Biochemist: A phenylalanine on a short helix stands out at this site, with several binder side chains gathered around it. It belongs to our target, a DUF4160 domain-containing protein from Chlorobium.

The target sequence is MPTIRELSNGFRFFFFSFDCNEPMHVHVSKGNNICKFWVEPLSLANNHGFASKELNTIYKIIRIESNIIKSYWYEHCGQ

The starting minibinder, 75 residues long, is HSRREEARRLFRFILEWFGPGMPLTDDQKDELVRFVEEEFSELSEEDKEELRELRDRTYGNPEEFKRGLEELAAQ

Modelled complex:
Amino acid sequence: MPTIRELSNGFRFFFFSFDCNEPMHVHVSKGNNICKFWVEPLSLANNHGFASKELNTIYKIIRIESNIIKSYWYEHCGQ
Amino acid sequence: HSRREEARRLFRFILEWFGPGMPLTDDQKDELVRFVEEEFSELSEEDKEELRELRDRTYGNPEEFKRGLEELAAQ
């Protein structure tokens, strides 16, 4: 099962077991929309369905929650 | 745009999550299929069933799931 955590505004973030072979990143979903952000440096990797305003909101949330997201990544990937 | 076109876009997007030639274990196939079923409830049952059938017919073959997903994304 992917590790799923909720973010603000109904966004959820998650990690797949196969993600651990890449640089640190997080998948974010809401409804039928999903995107991937690299965490360090924080940047959009790809996007399915989110509008630019939504991506800006997600960016801000990841920036604010950066320490907890990194801790979840290390827990998920065994770092 | 049709529901099938949206499904093709999603499958193509998911393909970008894997590196070139990345095999998936059977557990990883299950993980992905369950995620799609849970997070994209608006996909048609037919498209979900095709994804489940791909998982099932590729069990034990780590290389074939990605190829089959490419085929689904092309249909």

Structural biologist: That is target Phe18. Every structure and outcome here is a computed prediction, untested by experiment. Each design is compared with the template, meaning the best design so far.

Biochemist: What does p.Gln28Asp do in the binder's second helix?

Structural biologist: Gln28 rests against target Phe18. The swap is predicted to be neutral, so the template stays. Aspartate keeps that contact, and binder Met22 reaches target Glu22, without evident benefit.

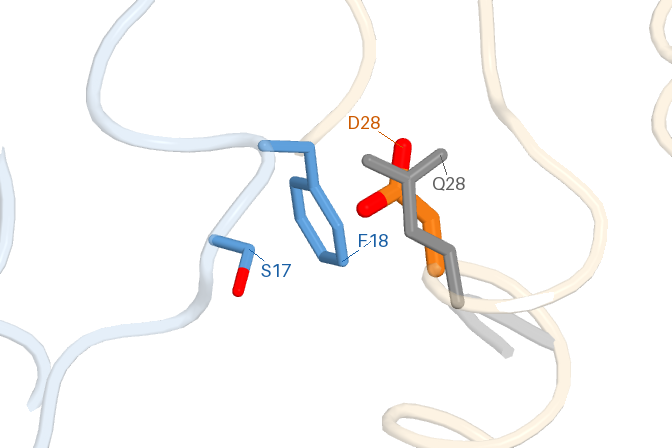
The p.Gln28Asp swap beside target Ser17 and Phe18, with the old side chain gray, the new one orange and target residues blue. Here and below, any dashes link polar atoms that lie close in one sampled model; the discussion ignores those that don't recur across predictions.

Biochemist: And p.Glu31Phe with p.Phe35Trp, on the same helix?

Structural biologist: Glu31 hydrogen-bonds to target Ser17 and touches Met1, Pro2 and Phe16. Phe35 nestles among target Pro2, Phe14, Phe16 and Ile34. The pair is predicted to impair binding, and no reliable pose emerges. Lost hydrogen bonds or crowding could be responsible.

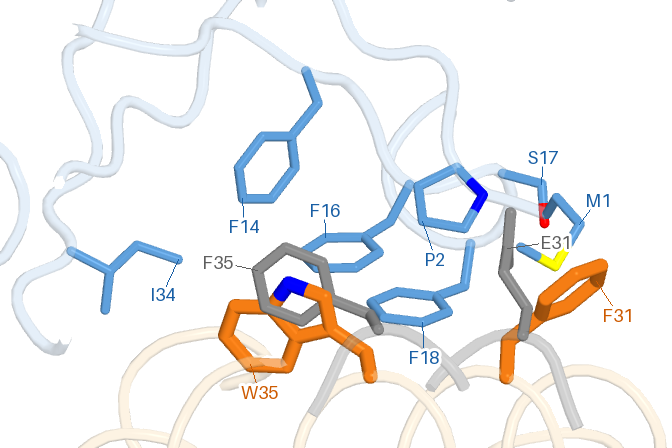
The p.Glu31Phe and p.Phe35Trp swaps near target Pro2, Phe14, Phe16, Ser17 and Ile34.

Biochemist: What about p.Phe35His alone?

Structural biologist: This replaces the ring in that same hydrophobic patch. It is predicted to be deleterious, leaving the binder's placement uncertain. Histidine is probably too polar for those neighbours.

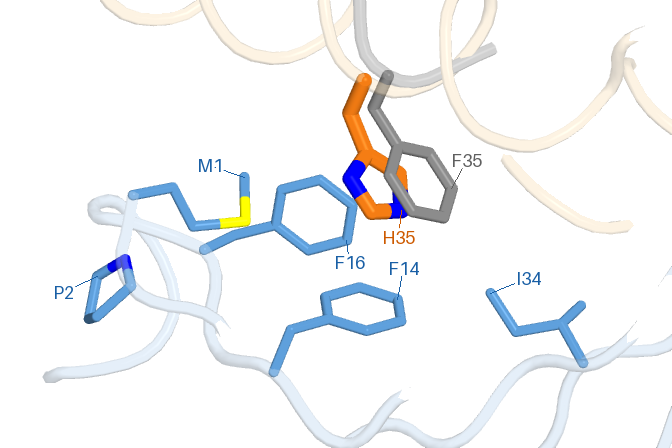
The p.Phe35His swap among target Pro2, Phe14, Phe16 and Ile34.

Biochemist: Suppose two glutamates are shortened, with p.Glu31Asp and p.Glu39Asp?

Structural biologist: Glu31 bonds to target Ser17, while Glu39 forms a salt bridge with target Arg12 and a hydrogen bond with Ser29. The design is inferior by the score and lacks a dependable pose. Both charges survive, so reach may matter, though neither swap can be singled out.

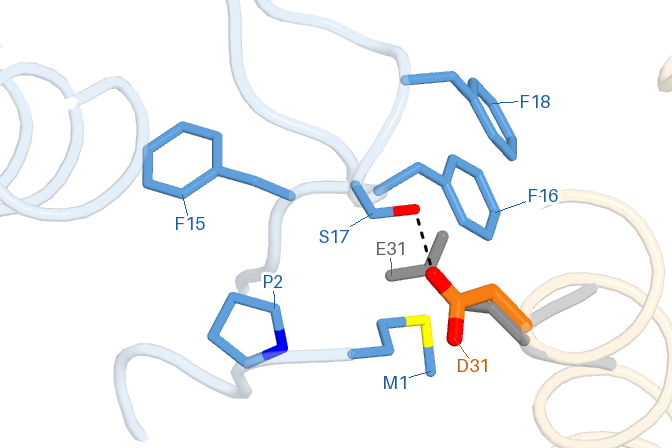
The p.Glu31Asp swap near target Met1, Pro2, Phe16 and Ser17.

Biochemist: How does p.Glu16Gln fare in the first helix?

Structural biologist: Glu16 only grazes target Asn46. The prediction is neutral. Glutamine grazes it too, suggesting the charge matters little here.

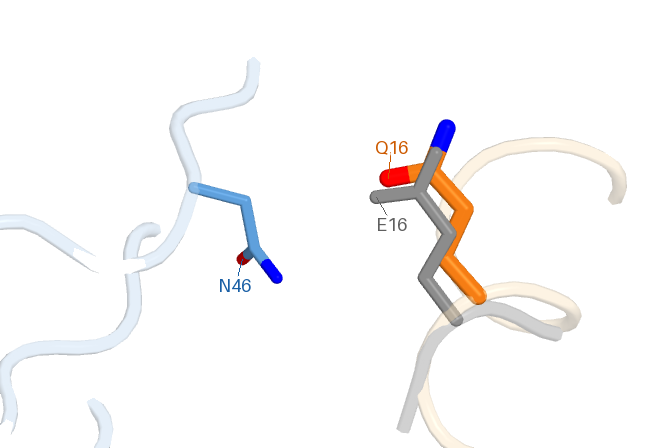
The p.Glu16Gln swap beside target Asn46.

Biochemist: And p.Met22Lys, in the loop after that helix?

Structural biologist: Met22 brushes target Phe18. By the score, the design is about level with the template, which stays. Lysine makes no lasting contact, but there was probably little to lose.

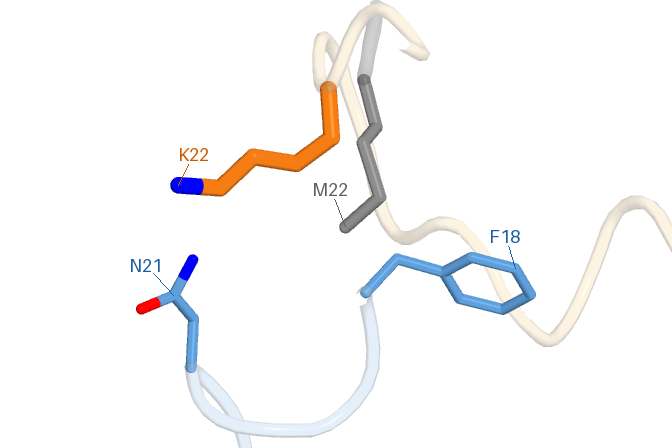
The p.Met22Lys swap near target Phe18 and Asn21.

Biochemist: What happens with p.Phe40Gln, just past the second helix?

Structural biologist: Phe40 lies against target Asn32 and Ile34. The swap is predicted to improve binding and enters the template. Glutamine hydrogen-bonds to the Asn32 backbone. Binder Ser41 gains a bond to Asn32 as Glu42 loses one, and binder Phe13 meets target Cys35. An amide seems to suit this polar loop better than a ring.

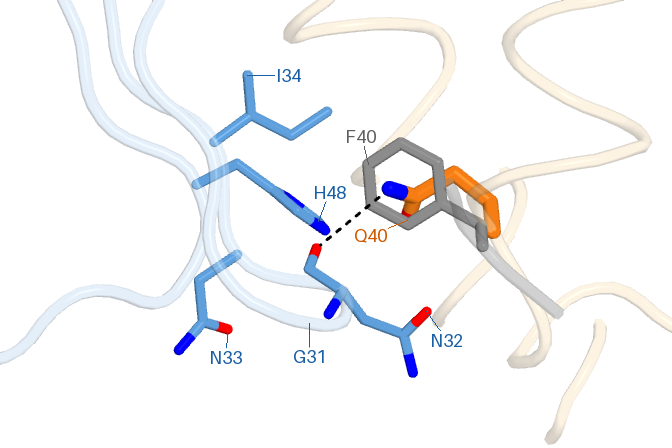
The p.Phe40Gln swap near target Gly31, Asn32 and Ile34.

Biochemist: What about p.Leu24Phe?

Structural biologist: Leu24, in the loop between the first two helices, leans on target Phe18. The swap is predicted to be strongly deleterious. No trustworthy pose remains, and I can only suspect that the larger ring crowds this corner.

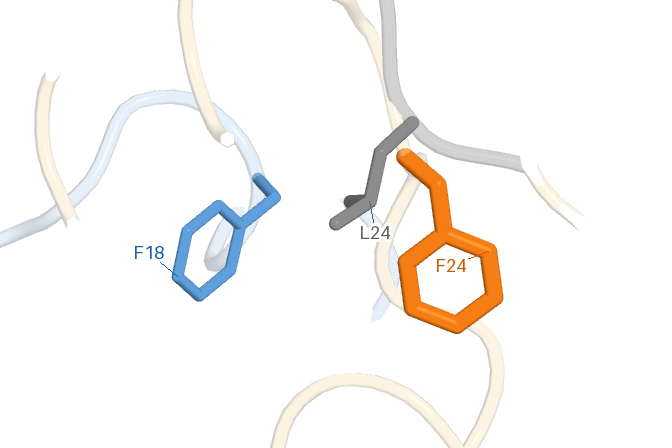
The p.Leu24Phe swap, overlaid on the earlier design's pose, beside target Phe18.

Biochemist: And p.Glu39Met?

Structural biologist: Glu39 pairs with target Arg12. Methionine is predicted to impair binding, with the pose left unresolved. It has length but no charge, so the missing salt bridge is a likely cause.

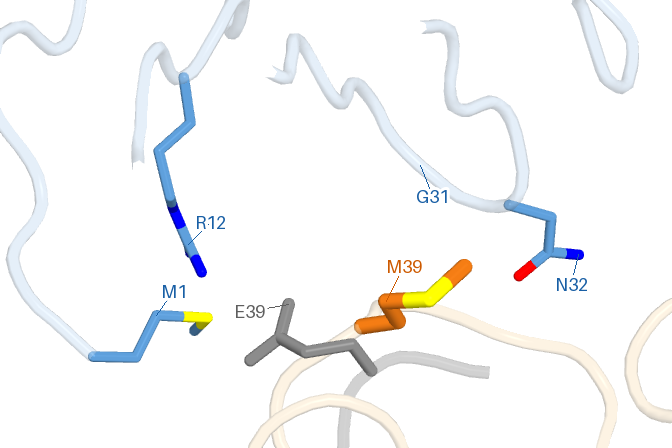
The p.Glu39Met swap near target Met1, Arg12 and Asn32.

Biochemist: What does p.Gln28Asp do on the present template?

Structural biologist: Gln28 still rests on target Phe18. This design is far superior by the score and becomes the template. Aspartate keeps the contact, binder Met22 settles against target Phe18 and Glu22, and binder Pro23 meets target Asn21, while Phe13 leaves target Cys35. The loop may seat better. The swap was neutral before Gln40 arrived, and the contacts don't fully explain that difference.

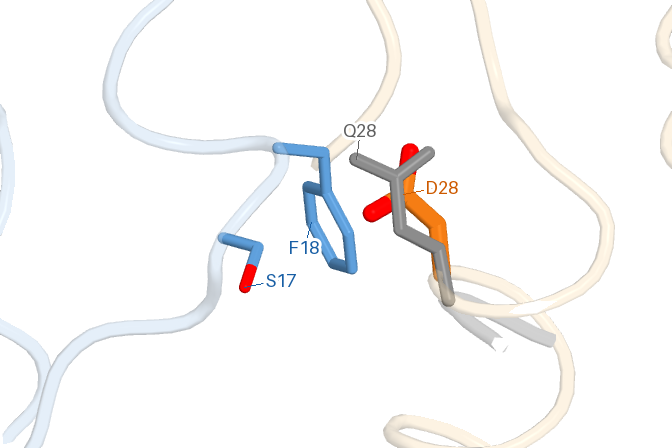
The p.Gln28Asp swap beside target Ser17 and Phe18.

Biochemist: How about p.Phe13Tyr in the first helix?

Structural biologist: Phe13 covers target Ile34, Asn46, Asn47 and His48. Tyrosine is predicted to be beneficial and is carried forward. It keeps those contacts, while binder Leu32 loses touch with target Phe16. A hydroxyl may suit this partly polar surface, but no new hydrogen bond appears to account for the gain.

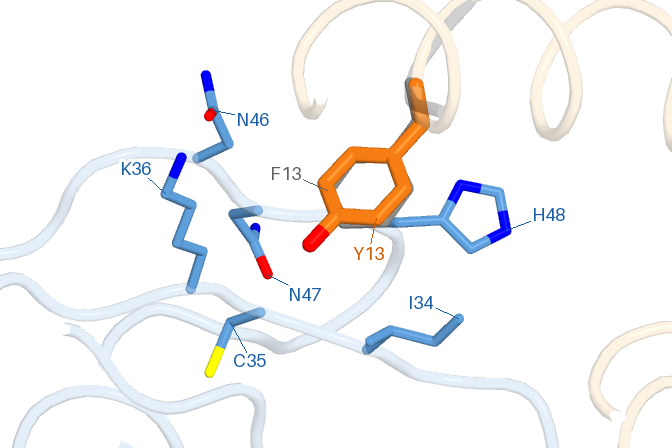
The p.Phe13Tyr swap near target Ile34, Asn46, Asn47 and His48.

Biochemist: And p.Glu39Gln?

Structural biologist: Besides bridging to target Arg12, Glu39 now contacts Met1 and Ile4. The swap is predicted to impair binding severely. Glutamine merely skims Ile4, Arg12, Gly31 and Asn32, and binder Trp17 loses target Ile34. With the shape nearly unchanged, this points to the charge, as methionine did.

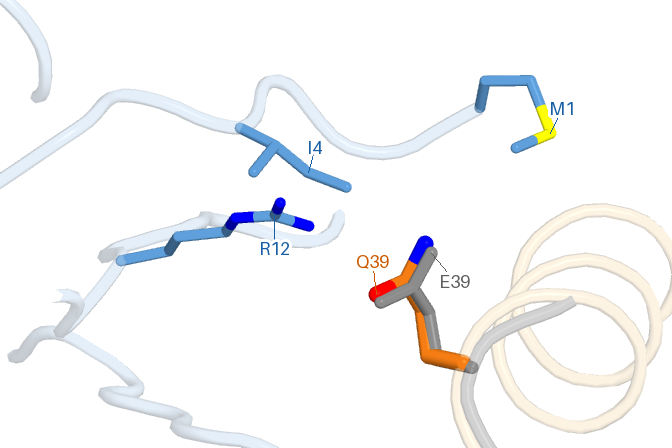
The p.Glu39Gln swap near target Met1, Ile4 and Arg12.

Biochemist: What of p.Trp17Ile together with p.Glu38Tyr?

Structural biologist: Trp17, in the first helix, spans target Phe16, Phe18, His27 and Ile34. Glu38, in the second, touches target Met1. The result is far inferior by the score. Isoleucine misses Ile34, and Tyr38 finds no stable partner. Binder Tyr13 gains hydrogen bonds to target His27 and Cys35, but binder Leu10 loses target His48, among other shifts. Removing the broad ring may unsettle the interface, though either swap could contribute.

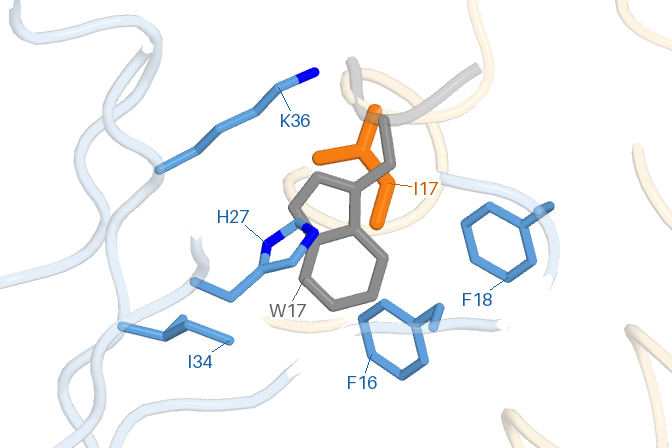
The p.Trp17Ile swap among target Phe16, Phe18, His27 and Ile34.

Biochemist: And p.Glu42Asp with p.Tyr59Arg?

Structural biologist: Both sit in loops. Glu42 again hydrogen-bonds to target Asn32 in this template, while Tyr59 has no consistent target contact. Together they are predicted to improve binding, and both are kept. Asp42 retains the bond, Arg59 stays off the interface, and binder Tyr13 now bonds to the backbone of target Lys36. That may help, but neither swap can take the credit alone.

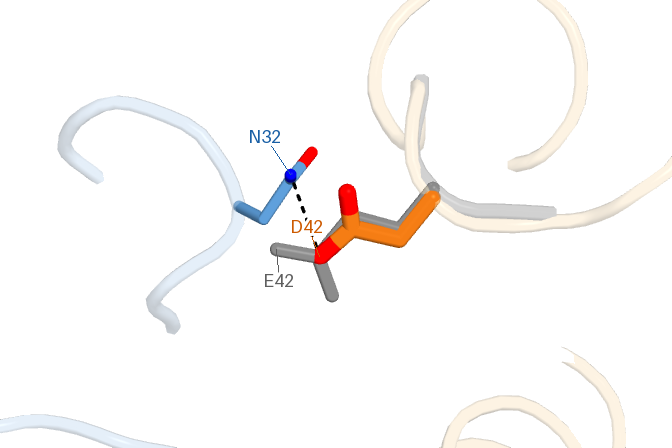
The p.Glu42Asp swap beside target Asn32.

Biochemist: What does p.Tyr13Glu do?

Structural biologist: Tyr13 makes that backbone bond and covers target Ile34 and Asn46 through His48. Glutamate is predicted to be highly deleterious, and the pose becomes unreliable. Since phenylalanine also fitted here, the ring probably matters.

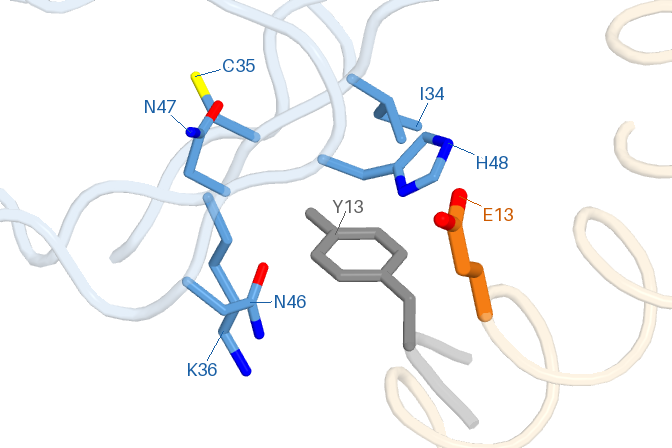
The p.Tyr13Glu swap near target Ile34, Lys36, Asn46 and His48.

Biochemist: And p.Leu10Met with p.Phe18Trp?

Structural biologist: Leu10, in the first helix, contacts target His48, and the binder's own Phe18, in the loop, meets target Phe18. A large impairment of binding is predicted, with no credible pose. Tryptophan might crowd the loop, but the two effects can't be separated.

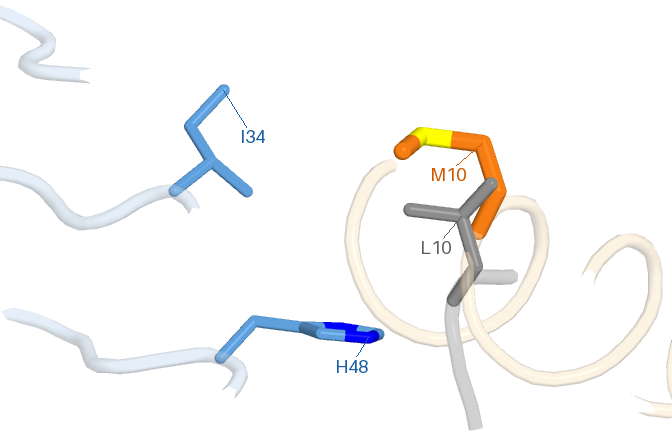
The p.Leu10Met swap near target Ile34 and His48.

Biochemist: Which design comes out best overall?

Structural biologist: The one carrying p.Phe13Tyr, p.Gln28Asp, p.Phe40Gln, p.Glu42Asp and p.Tyr59Arg. It is far superior to the start by the score, and its interface is confidently predicted.

Its sequence is HSRREEARRLFRYILEWFGPGMPLTDDDKDELVRFVEEEQSDLSEEDKEELRELRDRTRGNPEEFKRGLEELAAQ

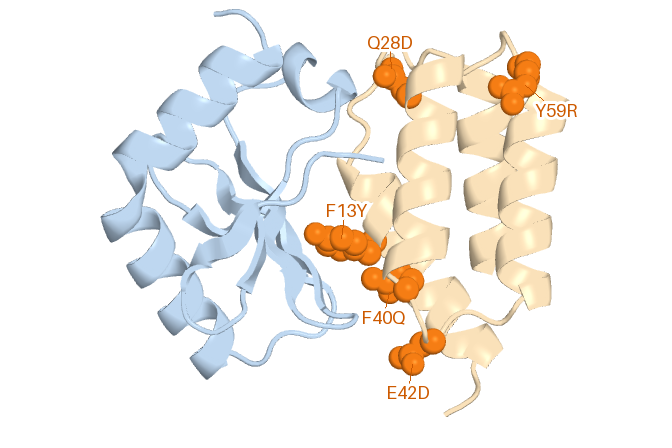
The final complex, with the target pale blue, the binder pale orange and side chains that differ from the start as orange spheres.

Biochemist: So what does this target want from a binder?

Structural biologist: The predictions favor a hydrophobic centre with specific polar partners around it. Binder Phe35 fills the patch by target Phe14, Phe16 and Ile34, and Trp17 spans from Phe18 to Ile34. Position 13 needs an aromatic ring, preferably tyrosine, over the target's strands. Leu24 and the binder's Phe18 flank target Phe18, with aspartate favored at 28 alongside Gln40.

Around that centre, the predictions favor Glu39 for target Arg12, Glu31 for target Ser17, and polar residues at 40 to 42 for target Asn32. They argue against removing the charge at 39, or placing histidine at 35, glutamate at 13 or phenylalanine at 24. Changing Leu10, Trp17, Phe18, Glu31 or Glu38 also looks risky, although that evidence comes only from paired swaps.